# Binding an exposed strand and a hydrophobic helix

An exposed strand edge offers backbone hydrogen bonds that water already satisfies, so a binder must pair with it while also burying nonpolar surface. Our target, a bacterial restriction endonuclease subunit S, poses this problem with a strand beside an aromatic-rich helix, both fringed by charges.

Target sequence: MVVPEGWEVVRLGDKAEIYRGGSPRPINLFLTTKSDGINWIKIGDVSPKSKFITSTQERIIPEGALYSRFVYQGDFILSNSMSFGRAYILKIDGCIHDGWLTIQKYNECFDTDFLYYTLHSKNILLQY

Starting minibinder, 67 residues: MSKKELVILFPPDLSEPPKKPEEAAEFIIELAKLAGVEFSEEEKKELKKAAKRLGKKMREEEERRRQ

All structures and binding effects here are computed, not measured. Each variant is built on the current lead, initially the starting design, and its substitutions carry forward only if it takes the lead.

## 1. L9F+L31V+A51Q

Predicted affinity after L9F+L31V+A51Q is sharply reduced. In the lead, binder Leu9 rests on target Pro4 and Trp7, Leu31 on target Met1 and Asn123, and Ala51 on target Phe114. The variant cannot be placed reliably, so the cause is unresolved.

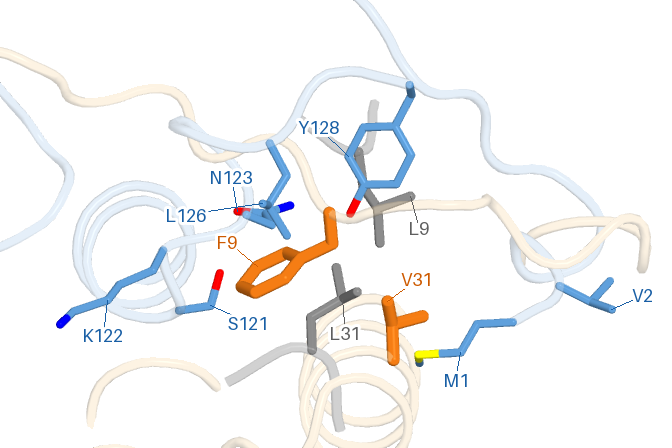
L9F and L31V overlaid on the earlier pose near target Met1 and Asn123, with old side chains gray, new ones orange and target residues blue. Dashes in these pictures mark polar contacts in a single prediction; a bond that most other predictions lack is treated as absent in the text.

## 2. P18M+A32Y+M58L

The P18M+A32Y+M58L variant is predicted to bind far worse. Binder Pro18 normally meets target Trp7, and Ala32 sits against target Ser121. Tyrosine may be too bulky there, but without a trustworthy complex this is conjecture.

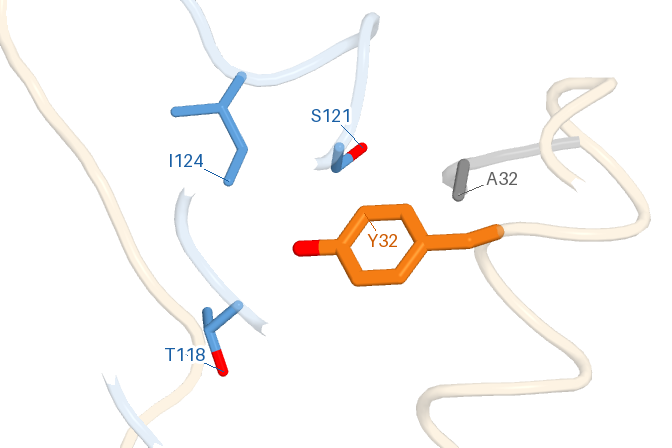
A32Y beside target Thr118, Ser121 and Ile124.

## 3. I8Y+R53K

I8Y+R53K is a loss for modelled binding. Binder Tyr8 keeps the backbone hydrogen bond to target Val10 and additionally reaches Phe114 and Leu115. Binder Lys53 retains arginine's salt bridge to target Asp111 but not Asp113. Extra contact need not help: tyrosine may bring an unwelcome hydroxyl into nonpolar surroundings.

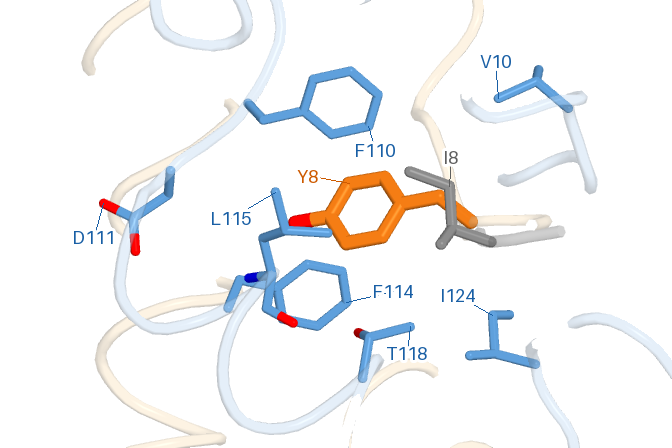
I8Y among target Val10, Phe110, Phe114 and Leu115.

## 4. L47A+A50V+E61Y

Calculations indicate that L47A+A50V+E61Y disfavors complex formation. Shortening binder Leu47 preserves contact with target Tyr117 but gives up Phe114, plausibly leaving that ring less buried. Binder Val50 keeps alanine's partners, and Tyr61 finds no lasting one.

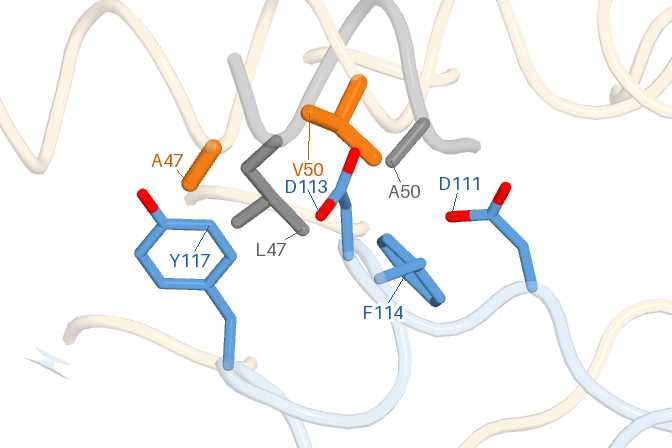
L47A and A50V near target Asp113, Phe114 and Tyr117.

## 5. L9R+K20W+E23N

Predicted binding by L9R+K20W+E23N trails that of the current lead. Binder Arg9 leaves target Pro4 and Trp7 for Met1 and Asn123, perhaps because a charge suits the original nonpolar spot poorly. Binder Trp20 gains contact with target Trp7 but forfeits lysine's salt bridge to target Glu5.

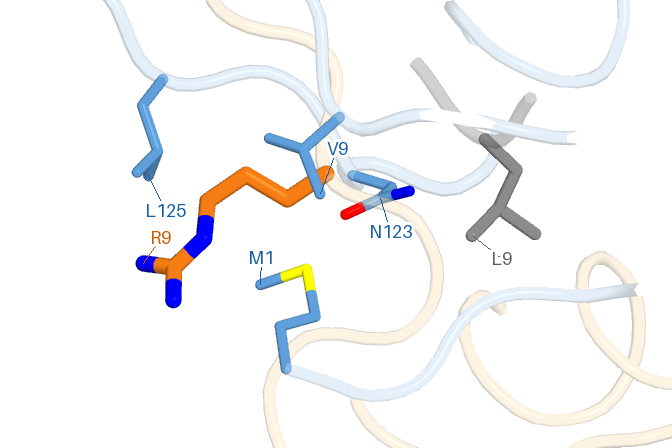
L9R near target Met1 and Asn123, with the old binder overlaid on the new pose.

## 6. P12K+V37L+R53L

The complex with P12K+V37L+R53L is predicted to be tighter, and this variant becomes the lead. Binder Pro12 rests only on target Glu8, whereas Lys12 lies along Gly6, Trp7 and Glu8 and forms a backbone hydrogen bond with Gly6. Proline lacks an amide hydrogen, so replacing it may let the strand pairing extend.

Meanwhile, binder residue 37 moves from target Lys122 to His120, and Leu53 gives up arginine's salt bridges. No single substitution can claim the gain.

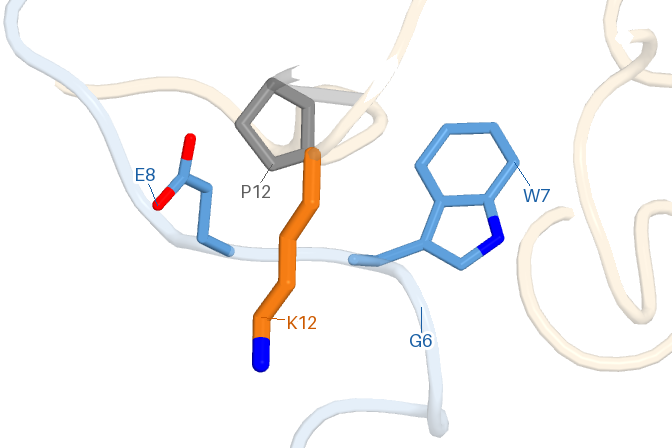
P12K alongside target Gly6, Trp7 and Glu8.

## 7. K12T+F39M

Computed affinity after K12T+F39M falls steeply. Binder Thr12 preserves lysine's contacts and adds a hydrogen bond to target Gly6. Binder Met39, however, loses phenylalanine's hold on target Tyr117 and His120, making lost aromatic packing the likelier cause.

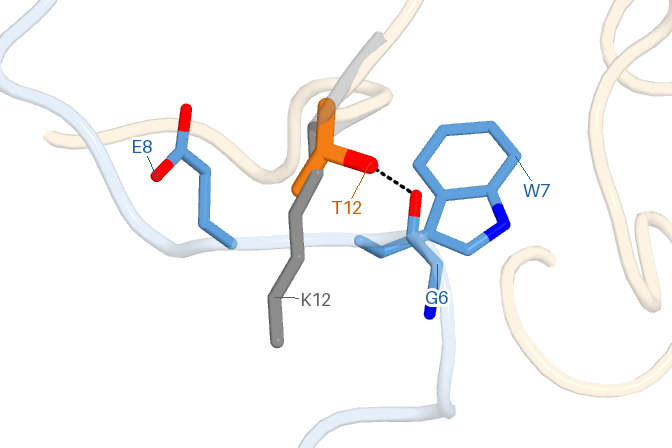
K12T beside target Gly6, Trp7 and Glu8.

## 8. L14E+F27L

With L14E+F27L, the design is expected to bind worse. Binder Phe27 covers target Met1 through Pro4, while the smaller leucine reaches only Met1. Binder Glu14 exchanges packing against target Cys109 for a salt bridge to Lys15, which apparently does not repay the lost nonpolar contact.

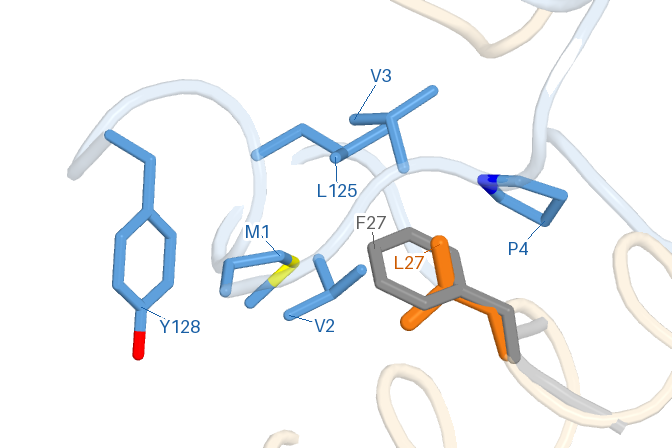
F27L near target Met1, Val2, Val3 and Pro4.

## 9. V7L+A24S+E43W

V7L+A24S+E43W is a large predicted loss for binding. Binder Leu7 keeps target Val9 and Arg11 but drops Val10, Leu125 and Leu126; beta-branched valine may fit this strand better. Binder Ser24 stays on target Trp7, while Trp43 shifts from target Tyr117 to His120. Binder Lys19 and Lys20 also lose polar links to the target.

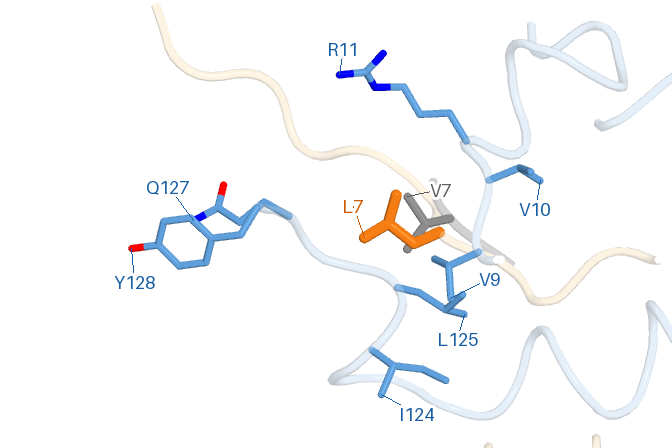
V7L near target Val9, Val10, Arg11 and Leu125.

## 10. P11T+L31Q

In the calculations, P11T+L31Q strongly disfavors association. Binder Thr11 still meets target Trp7. Binder Gln31 gains a hydrogen bond to target Asn123 but abandons Met1, Ile124 and Leu125. An exposed hydrogen bond is probably poor payment for that hydrophobic packing.

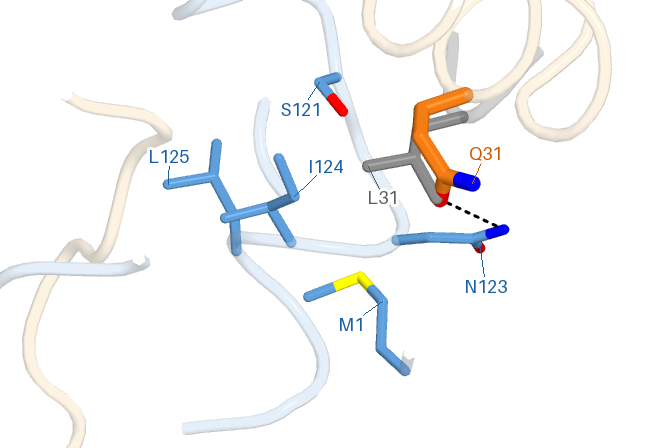
L31Q among target Met1, Asn123, Ile124 and Leu125.

## 11. K12P+L53R

Modelled binding by K12P+L53R falls short of the current lead. Both substitutions restore starting residues. Binder Pro12 loses the backbone bond to target Gly6, while Arg53 regains its bridges to target Asp111 and Asp113. Lys12 and Leu53 therefore help the binder as a pair, possibly because backbone pairing outweighs these charge interactions.

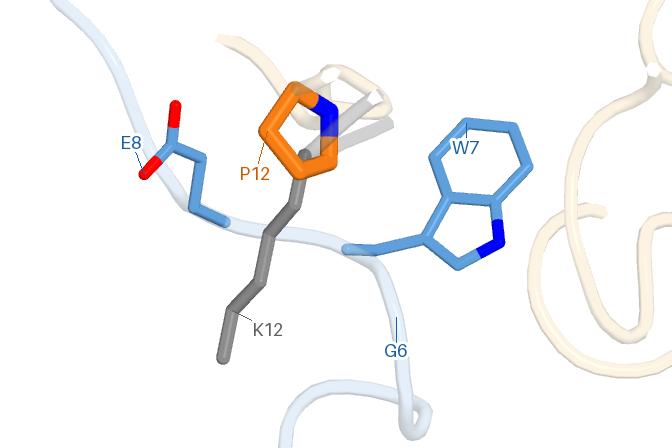
K12P next to target Gly6, Trp7 and Glu8.

## 12. K4V+P11F+K12Y

The K4V+P11F+K12Y complex is predicted to be much weaker. In the lead, binder Pro11 and Lys12 both lie against target Trp7. Adjacent aromatic replacements might crowd it, although no dependable arrangement emerges to confirm this.

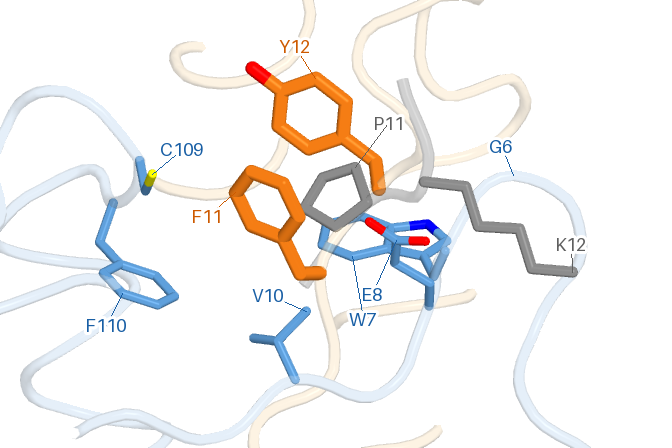
P11F and K12Y near target Gly6, Trp7 and Glu8.

## 13. K3L+A50G+E61K

Predicted affinity after K3L+A50G+E61K improves, and all three substitutions carry forward. Binder Lys3 has no stable partner, but Leu3 settles among target Leu12, Ile18, Phe84, Leu101 and Ile103, a hydrophobic cluster well suited to it. Next door, binder Lys4 gains a backbone hydrogen bond to target Gly13.

Reversing the charge at binder position 61 creates a salt bridge to target Glu108, while Gly50 surrenders most of alanine's packing. Leucine burial is an attractive explanation, though it is not isolated here.

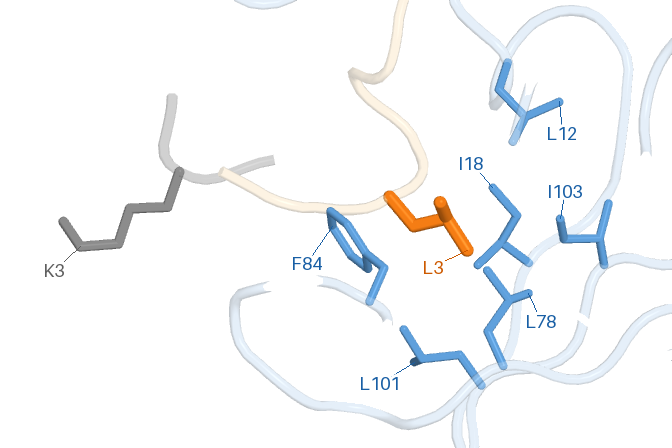
K3L among target Leu12, Ile18, Phe84, Leu101 and Ile103, with the old binder overlaid on the new pose.

## 14. L9P+L37V

The L9P+L37V variant is expected to bind better, and takes the lead. Binder Pro9 keeps target Trp7 and exchanges Pro4 for Val3, while binder Val37 stays on target His120. Proline often disrupts strands, but here binder residues 8 and 10 supply the backbone bonds to the target. A ring between them may stiffen the segment without interrupting that pairing.

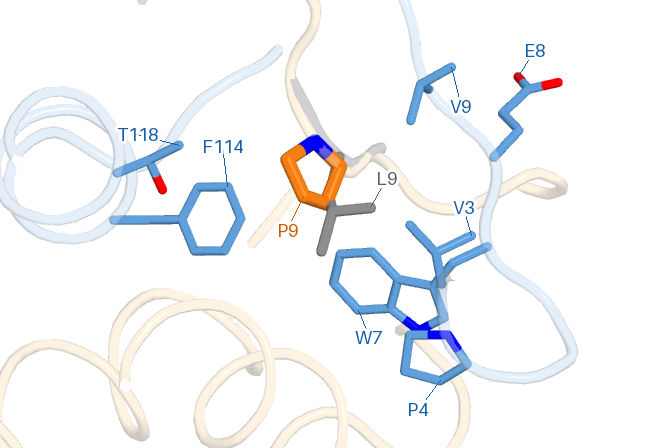
L9P near target Val3, Pro4 and Trp7.

## 15. V37S+L54P+K57A

V37S+L54P+K57A is a heavy loss for computed binding. Binder Leu54 nestles against target Trp7, Phe110, Asp111 and Phe114, a patch that proline merely grazes. Binder Ala57 loses the hydrogen bond to target Asn107, and Ser37 leaves target His120 for Lys122. Uncovering the aromatic patch may be the largest cost.

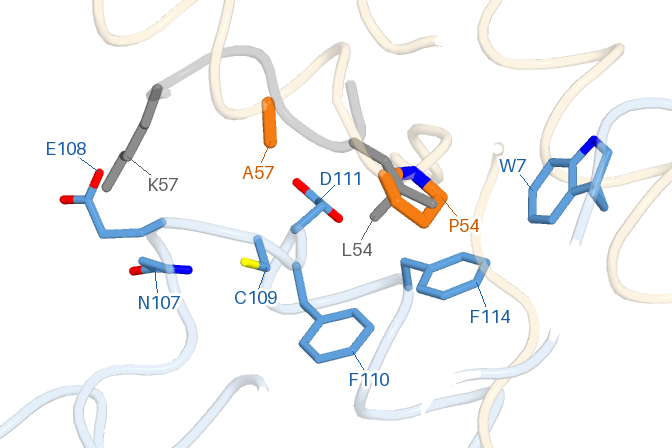
L54P and K57A near target Trp7, Asn107, Phe110 and Phe114.

## 16. P9G+K12R+M58F

Calculations suggest that P9G+K12R+M58F greatly hinders complex formation. Glycine removes the binder ring that meets target Val3 and Trp7, and could loosen the strand. The variant's placement is too uncertain to separate this from the other changes.

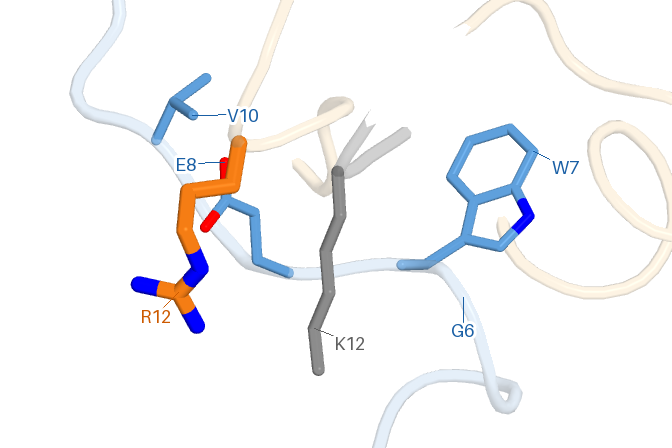
K12R overlaid on the earlier pose beside target Gly6, Trp7 and Glu8.

## 17. L3Q+E23D

Predicted binding by L3Q+E23D lags far behind the current lead. Binder Gln3 leaves the hydrophobic cluster and only brushes target Tyr128, and binder Lys4 loses its bond to target Gly13. This supports a nonpolar anchor at position 3, although binder Asp23 also loses contact with target Pro4.

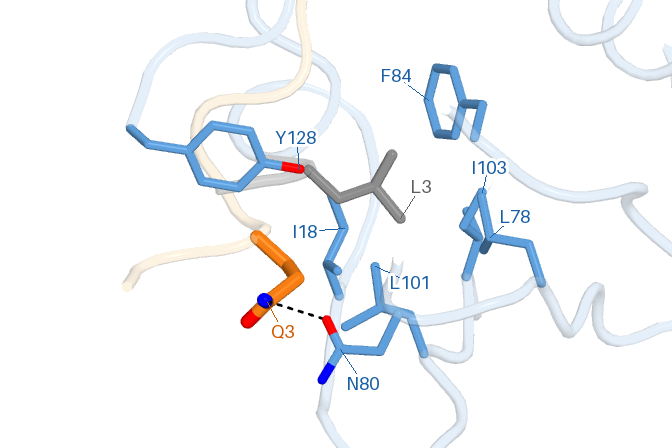
L3Q with target Ile18, Phe84, Leu101 and Tyr128.

## 18. L3M+I28W

The modelled L3M+I28W complex is far less tight than the lead's, and its geometry is unreliable. Binder Ile28 normally fits against target Phe114 and Thr118, where tryptophan may be too large. Methionine keeps binder position 3 nonpolar, but its own effect remains unknown.

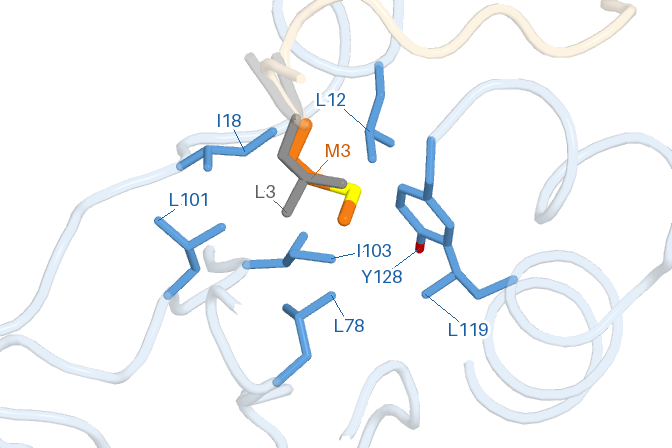
L3M near target Leu12, Ile18, Leu101 and Ile103.

## The resulting design

Variant 14 is the overall best and is predicted to bind far better than the start. It carries K3L+L9P+P12K+A50G+R53L+E61K, with position 37 back at valine.

Final sequence: MSLKELVIPFPKDLSEPPKKPEEAAEFIIELAKLAGVEFSEEEKKELKKGAKLLGKKMREKEERRRQ

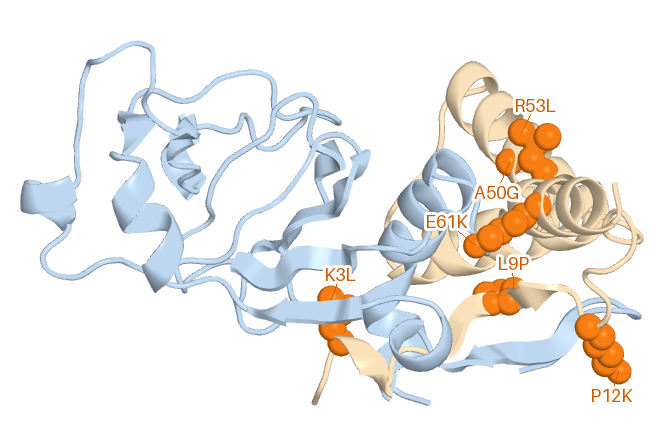
The final complex, with the target pale blue, the binder pale orange and side chains that differ from the start as orange spheres.

## What this target wants

The predictions favor extended backbone pairing, with binder residues 4, 6, 8, 10 and 12 bonded to target Gly13, Leu12, Val10, Glu8 and Gly6, respectively. The preferred binder has leucine at 3 in the hydrophobic cluster, beta-branched residues at 7 and 8, prolines at 9 and 11 against target Trp7, and lysine at 12.

Around that strand, they favor aromatic side chains at binder positions 27 and 39 and aliphatic ones at 28, 31, 47 and 54, covering the target's N-terminus and helical surface. Binder Lys57 and Lys61 offer polar partners near target Asn107 and Glu108.

Because substitutions come in groups, these preferences are inferences. The predictions argue against polar residues at binder positions 3 and 31, smaller side chains at 27, 47 and 54, and bulky rings at 28 and 32. They also discourage giving up nonpolar packing or backbone pairing for a salt bridge.